Mutating a nanobody against a Spo0A homolog

The surface this nanobody covered ran across helices, strands and loops of the Stage 0 sporulation protein A homolog from Lachnospiraceae, mixing oily side chains with polar and charged ones. Every structure and binding outcome described here was computed, not measured.

Target sequence: MHEIKSPFLILMEEQSYLAQSLESAFEKQNVKVKIVTIAEASSIVISEKPSGYLICTSPELLKKAVSVKVMVDQAIKNKTPVFIMGNIDELELLWETLPQQMVMDVFTRPITVGDMVDNVCTQMNDFYQLKKRTILAVDDSGIILRKIKALLEDTYQVVLANSGAMAIKYLTLNTPDLILLDYAMPIVDGSQIMQMLREDPEFHHIPIIFLTGKNDAETVKNVMSLKPDGYLLKSMNPQKLHAAIDDFFASRGK

Starting nanobody: QVQLVESGGGLVQPGGSLRLSCVASGFTGPINIANWFRQAPGKEREFVAGVIVYFDITYYADSVKGRFTVSRDDAKNTVYLQMNSLKPEDTGVYYCKRKDIGSLDYLWGQGTQVTVSS

In silico complex, binder last:
Amino acid sequence: MHEIKSPFLILMEEQSYLAQSLESAFEKQNVKVKIVTIAEASSIVISEKPSGYLICTSPELLKKAVSVKVMVDQAIKNKTPVFIMGNIDELELLWETLPQQMVMDVFTRPITVGDMVDNVCTQMNDFYQLKKRTILAVDDSGIILRKIKALLEDTYQVVLANSGAMAIKYLTLNTPDLILLDYAMPIVDGSQIMQMLREDPEFHHIPIIFLTGKNDAETVKNVMSLKPDGYLLKSMNPQKLHAAIDDFFASRGK
Amino acid sequence: QVQLVESGGGLVQPGGSLRLSCVASGFTGPINIANWFRQAPGKEREFVAGVIVYFDITYYADSVKGRFTVSRDDAKNTVYLQMNSLKPEDTGVYYCKRKDIGSLDYLWGQGTQVTVSS
């Protein structure tokens, strides 16, 4: 399971003996959690996008079932998994306000906390792996390709091609979500690859961001005349490079 | 006893189409996650396509993007895989894997053969 950067929120409106057991079980899975109320969760969402929610039912939570439904509606819009745990009586009452199919899964107590947490983490891992966008990185330097993979693989599936020919071979059988393309390569340069892709009805809409070591005025002018989806330097701060790619996908997922 | 049953496989020429179905043969909870996998002779089983019902999101392996489509009919408790522009590389046994709400276990079907050859 990839390390999740955003917090996983355990929603409890009442203090519960289960809190420590849940924290310990998620910690064993390398998932960092915060135990919060609905109000606290709303505050966190302003500054951070949670990786998921586990709603623990209680009499106090049931009094706020409409607020829970609003939160779940928001989580669905933000592609955030929501799980519920509770006893059968509380779950049946919650269903009067929040249909069971509006959450990713439900766990009825009594249940072994370890088994439930293993199941939640498996589902989250499957979801985040399936959501993972694929980036084809094309560069003639194996050192650069390995740096790109190390930087991006926490969030993306990164496929490496060390030549234009390898990139074309991959594209005949596969469709990535983004191509990071070195502009200056021997034999078949990035401009030739981009032109070929734009002329092919199967590939003309695959986004291309040029990633190059050159920043002279002639190179920038030539690259921008091709109207790529972006242009980035290999020398830029790695965290800013990662953020630029994240922002690219966020703007297209809206 | 609940079993998943895949159907719709067969022999087809390159460029052709097939539609696979995955149906539960007994009572289950609502579909939560449904994935299609395939296994070519002598190779490991690989992910093909999936759906997460909660988000109404479909995902695809790079090798099938643009050619395959996952859909479902909730009234029939059925998941579909529409396969277009089939290639010889798509040949294999296709398996449905489902996780239904409230179950701790994933269910696997027994598979349906897809053969793409001229």

Residues are numbered sequentially along each chain, without an antibody numbering scheme. Each candidate was made by mutating the template, the best binder up to that point, and was compared with it.

1. With p.Ile52Phe in CDR2, computed binding went up. Isoleucine had rested against the target's Phe127, while phenylalanine also reached Met104, Asp126 and Leu130. The broader ring probably covered this largely hydrophobic patch more fully. Although the binder's Ile33 lost touch with target Met104, this candidate became the template.

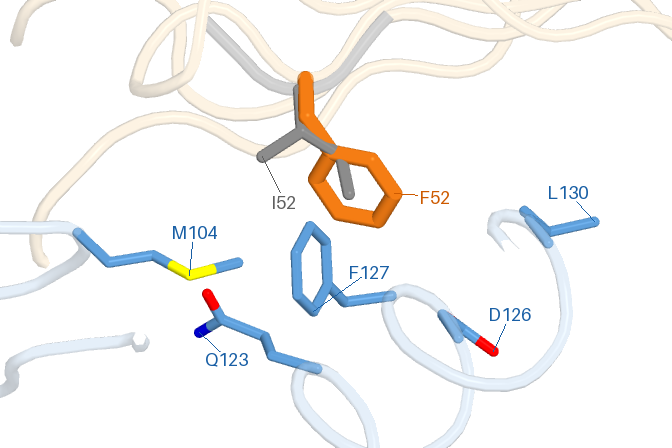
The p.Ile52Phe site beside target Met104, Asp126, Phe127 and Leu130, with the old side chain gray, the new one orange and target residues blue. Only one of the repeated predictions is pictured each time, with dashes for its possible hydrogen bonds; only those that persist from model to model count as bonds in the text.

2. The CDR2 pair p.Tyr54Phe and p.Phe55Leu was predicted to bind better. Without its hydroxyl, residue 54 no longer hydrogen-bonded to the target's Met102 backbone, but it kept Ile76, Met102, Val103 and Met104 and added Thr80 and Pro81. Leu55 gave up those last residues and Phe127, lying against target Ile76 and Lys79. The smaller neighbor may have let the ring settle in, though neither mutation was tested alone. Both were carried forward.

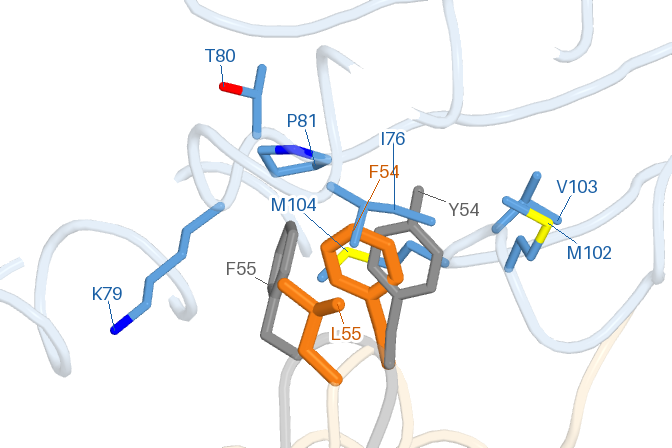
The p.Tyr54Phe and p.Phe55Leu sites with target Ile76, Lys79, Thr80, Pro81 and Met102 to Met104.

3. Computed binding went down after p.Ser103Tyr in CDR3. Serine had only grazed target Asp105 and Asn119, and tyrosine found no lasting partner. Meanwhile, the binder's Asn32 lost its hydrogen bonds to target Asp105 and Gln123, suggesting that the bulky ring disturbed nearby loops. The template was kept.

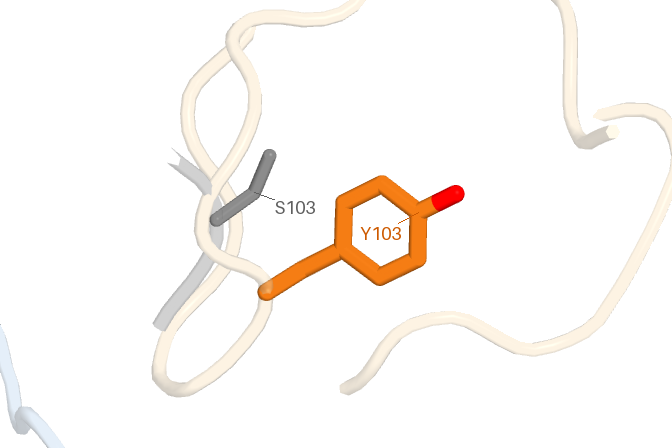
The p.Ser103Tyr site, with no target residue near enough to draw.

4. A candidate combining p.Phe52Leu in CDR2 with p.Leu104Ile in CDR3 was predicted to bind worse. Leu52 retained target Met104 and Phe127 but fell short of Asp126 and Leu130. Ile104 kept a backbone hydrogen bond to target Asn119 while losing leucine's packing against Phe107, Ile111, Asp115 and Asn119. Either loss could have mattered, and the pair was dropped.

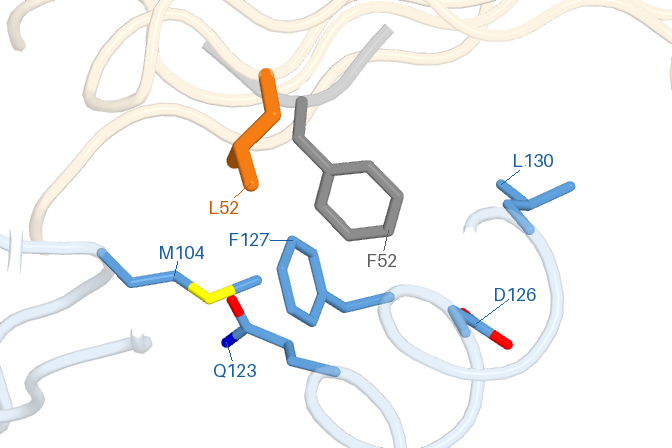
The p.Phe52Leu site with target Met104, Gln123, Asp126, Phe127 and Leu130.

5. Pairing p.Leu55Thr in CDR2 with p.Gly102Glu in CDR3 sent computed binding sharply down. The complex could not be modelled reliably, so the new contacts were unknown. In the template, Leu55 had met target Ile76 and Lys79, and Gly102 had hydrogen-bonded through its backbone to target Asp105. Glutamate might have crowded or repelled that aspartate, but threonine's part could not be separated. Neither was kept.

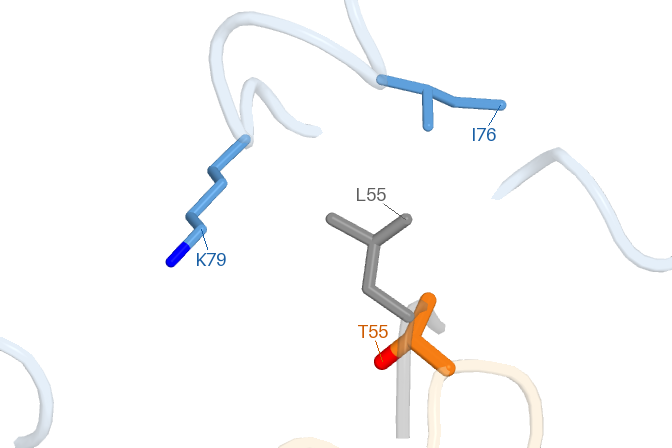
The p.Leu55Thr variant laid onto the template's pose, near target Ile76 and Lys79.

6. With p.Asn32Ala in CDR1 and p.Tyr106Leu in CDR3, the nanobody was predicted to bind far worse. Alanine could not reproduce asparagine's hydrogen bonds to target Asp105 and Gln123, and merely brushed Met104. Leu106 lost tyrosine's light contact with the target helix around Thr122, and the binder's Leu104 lost its backbone bond to Asn119. The missing polar links were a plausible cause, and the template stayed.

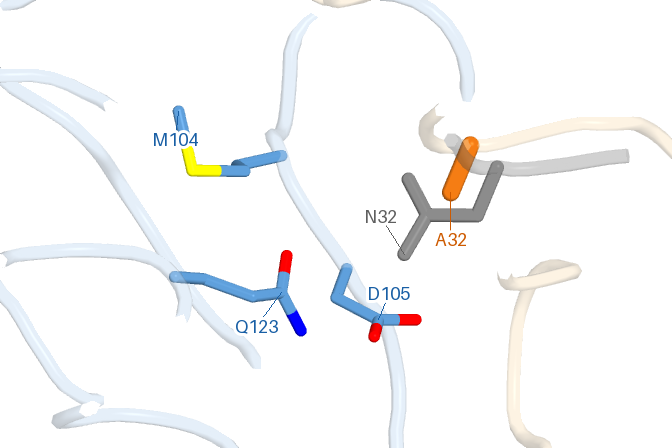
The p.Asn32Ala site with target Met104, Asp105 and Gln123.

7. The CDR3 mutation p.Ile101Met left computed binding about the same. Methionine lay against target Val103 and Asp105, whereas isoleucine had only skimmed that region. However, the binder's Leu104 slipped off target Ile111 and Asp115, perhaps cancelling the gain. Isoleucine was retained.

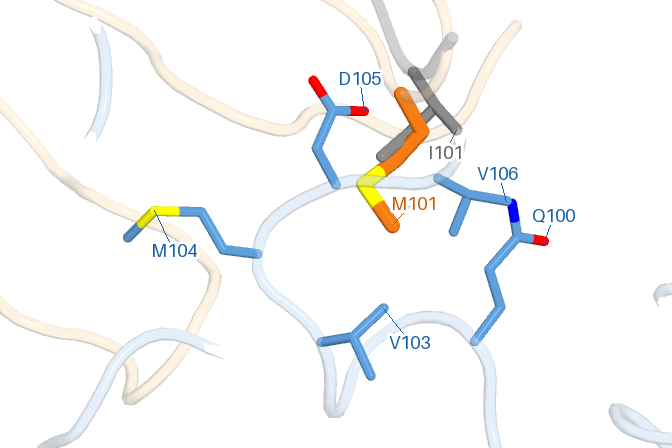
The p.Ile101Met site with target Gln100 and Val103 to Val106.

8. Together, p.Asn32Ser in CDR1 and p.Gly102Val in CDR3 were predicted to bind much worse. No trustworthy arrangement of the complex emerged. Serine may have been too short to reach target Asp105 and Gln123, or branched valine may have distorted the backbone that glycine had presented to Asp105. Both were discarded.

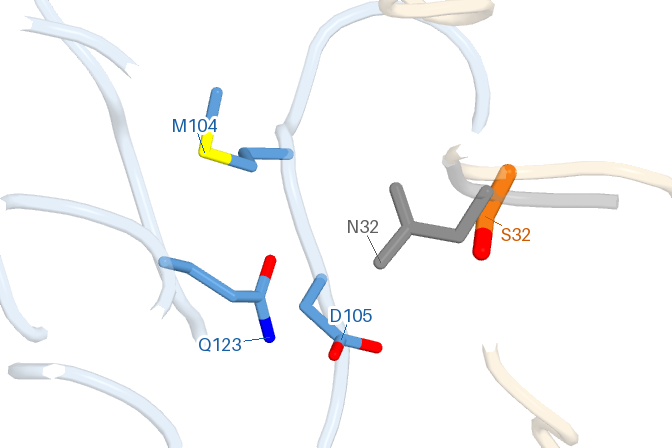
The p.Asn32Ser variant placed on the template's pose, beside target Met104, Asp105 and Gln123.

9. On its own, p.Ser103His in CDR3 drove computed binding far down. Histidine made only glancing contact with target Asp105. As with tyrosine here, the binder's Asn32 lost its hydrogen bonds to target Asp105 and Gln123, and this time Ile33 also left Gln123. A ring again seemed disruptive, though the contacts did not explain why histidine cost more. Serine stayed.

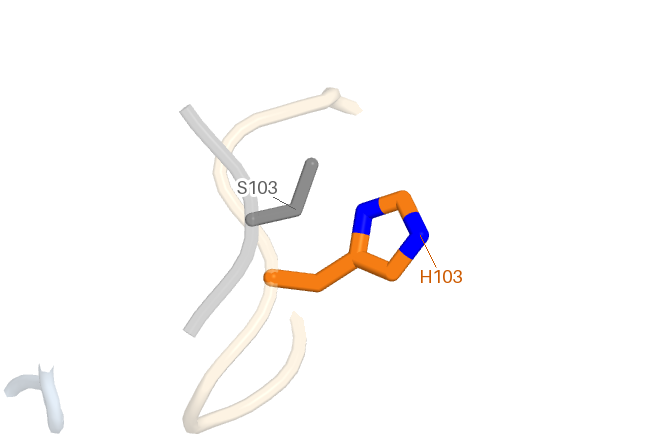
The p.Ser103His site, where no target residue lies close enough to be shown.

10. The combination of p.Ile33Ser in CDR1 and p.Leu104Val in CDR3 was predicted to bind better. Ser33 gave up isoleucine's contact with target Gln123. Val104 stayed against target Asp115 and Asn119 but lost Phe107, Ile111 and the backbone bond to Asn119. The binder's Lys99 gained contact with Asn119, while its Asn32 lost the bond to Asp105 and its Phe52 left Leu130. These changes, mostly losses, did not explain the result, and neither mutation could be credited alone. This became the template.

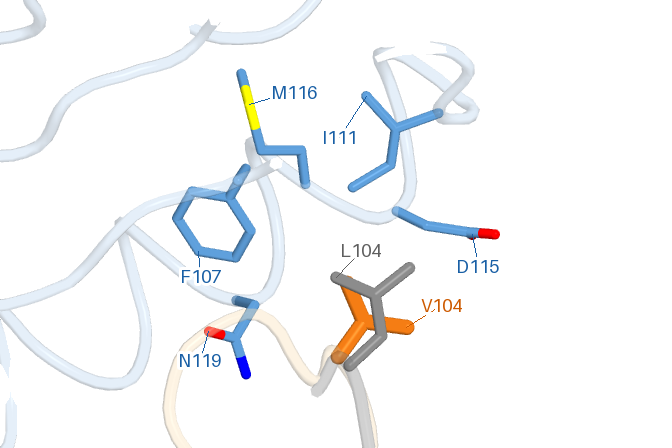
The p.Leu104Val site with target Phe107, Ile111, Asp115, Met116 and Asn119.

11. Computed binding fell steeply with p.Asn32Trp in CDR1 and p.Tyr106His in CDR3. The candidate could not be placed on the target with confidence. In the template, Asn32 had hydrogen-bonded to the target's Met104 backbone and Gln123, and Tyr106 had leaned on Thr122. Tryptophan possibly did not fit that polar site, although histidine could have contributed. The pair was set aside.

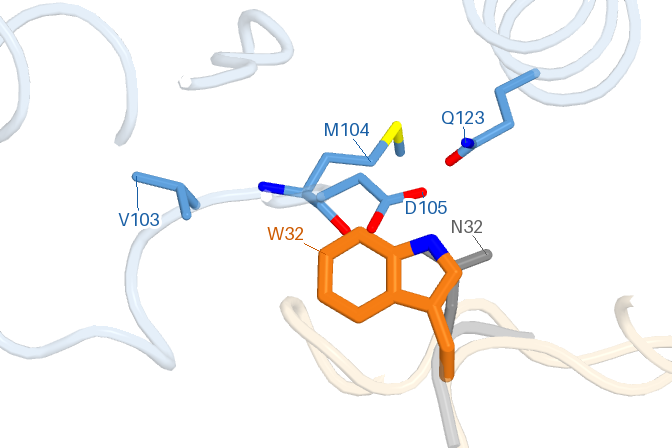
The p.Asn32Trp variant overlaid on the template's pose, with target Val103, Met104, Asp105 and Gln123.

12. The CDR2 mutations p.Phe54Asp and p.Leu55Val gave a candidate predicted to bind far worse. Its position on the target was uncertain. Phe54 had nestled among target Thr80, Pro81, Met102, Val103, Met104 and Phe127, with Leu55 against Lys79. Burying a charge in such oily surroundings would probably be costly, though valine's effect was unknown. The template stood.

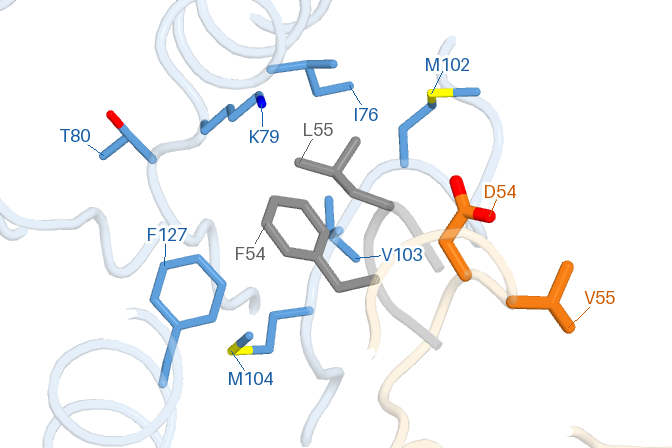
The p.Phe54Asp and p.Leu55Val variant on the template's pose, with target Ile76, Lys79, Thr80, Met102 to Met104 and Phe127.

13. After p.Ile101Gly in CDR3, computed binding went down. Isoleucine's faint contacts with target Gln100 and Met104 to Val106 disappeared. The binder's Asn32 also lost its hydrogen bonds to target Met104 and Gln123, and its Lys87 lost a salt bridge to target Glu202. Since methionine had been tolerated, a sizeable side chain here may have helped hold the loop in shape. Glycine was not adopted.

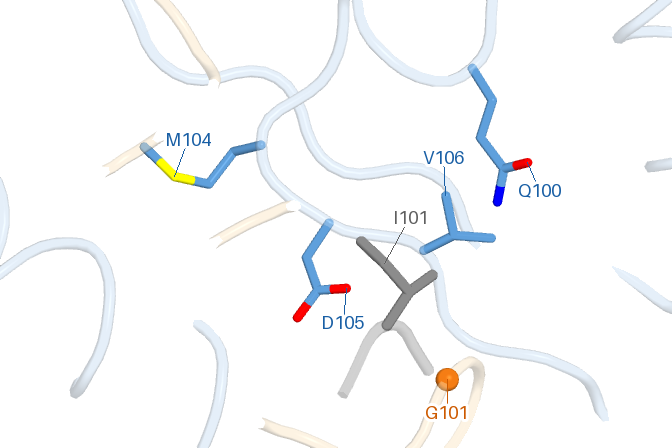
The p.Ile101Gly site with target Gln100, Met104, Asp105 and Val106.

14. A candidate carrying p.Leu55Tyr in CDR2 and p.Tyr106Phe in CDR3 was predicted to bind much worse. Tyr55 traded target Lys79 for Ile76, and Phe106 added Asn119 and Gln123 to its contact with Thr122. However, the binder's Phe54 lost target Thr80 and Pro81, and its Asn32 lost the bond to Gln123. The larger residue 55 may have nudged its neighbor aside, though the pairing left this uncertain. The template was unchanged.

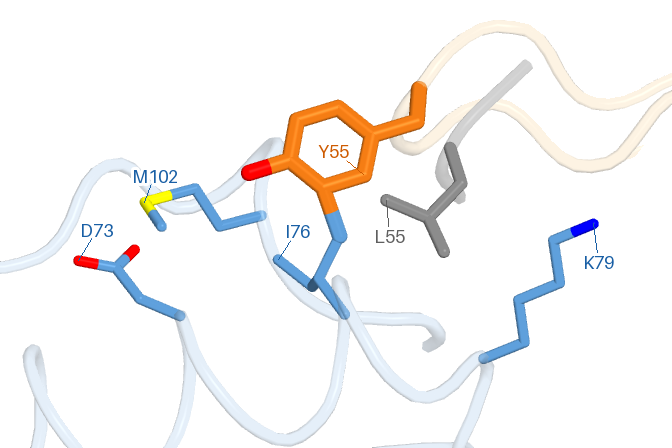
The p.Leu55Tyr site with target Asp73, Ile76, Lys79 and Met102.

15. With p.Phe54Asp in CDR2 and p.Ile101Tyr in CDR3, computed binding went far down. No dependable model of the complex resulted. Aspartate again replaced the ring lying between target Pro81, Met104 and Phe127, while tyrosine replaced an isoleucine that had hardly met the target. The repeat pointed toward Asp54, although it was never tested alone. Neither mutation was carried forward.

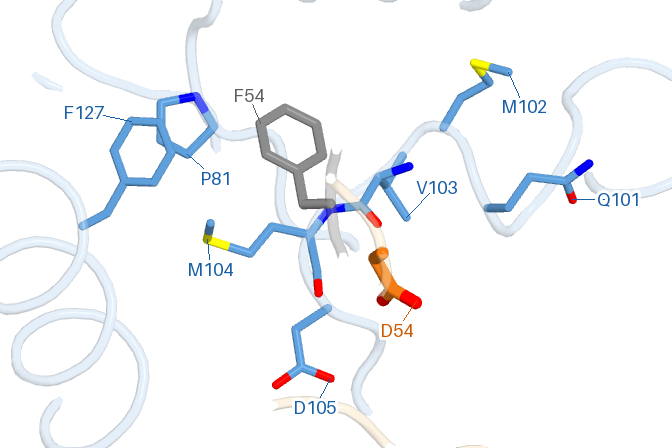
The p.Phe54Asp variant laid onto the template's pose, with target Pro81, Gln101 to Asp105 and Phe127.

The best design overall was candidate 10, carrying p.Ile33Ser, p.Ile52Phe, p.Tyr54Phe, p.Phe55Leu and p.Leu104Val. It was predicted to bind far better than the starting nanobody, with a confidently modelled interface.

Final nanobody: QVQLVESGGGLVQPGGSLRLSCVASGFTGPINSANWFRQAPGKEREFVAGVFVFLDITYYADSVKGRFTVSRDDAKNTVYLQMNSLKPEDTGVYYCKRKDIGSVDYLWGQGTQVTVSS

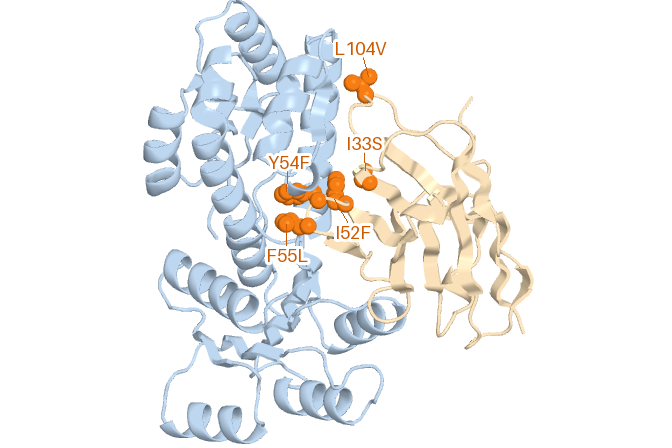
The whole final complex, with the target pale blue, the binder pale orange and side chains that differ from the start as orange spheres.

For this target, the predictions favored phenylalanines at binder positions 52 and 54, covering the hydrophobic surface around target Pro81, Met104 and Phe127, with leucine at 55 beside Lys79. At the polar edge, they favored the binder's Asn32 bonding to the target's Met104 backbone and Gln123, and Gly102 presenting its backbone to Asp105 and Val106. Binder Val104, introduced with Ser33, and Tyr106 lay along the target helix from Asp115 to Thr122, while position 101 accepted isoleucine or methionine.

The binder's Lys99, Lys65 and Lys87 formed salt bridges with target Asp105, Asp177 and Glu202, respectively, and its Asp62 hydrogen-bonded to target Thr134 and Tyr170. These positions were never varied, so their importance was untested.

The predictions argued against rings at binder position 103 and glycine at 101. On the less direct evidence of paired mutations, they also disfavored aspartate at 54 and replacing Asn32, Leu55, Gly102 or Tyr106.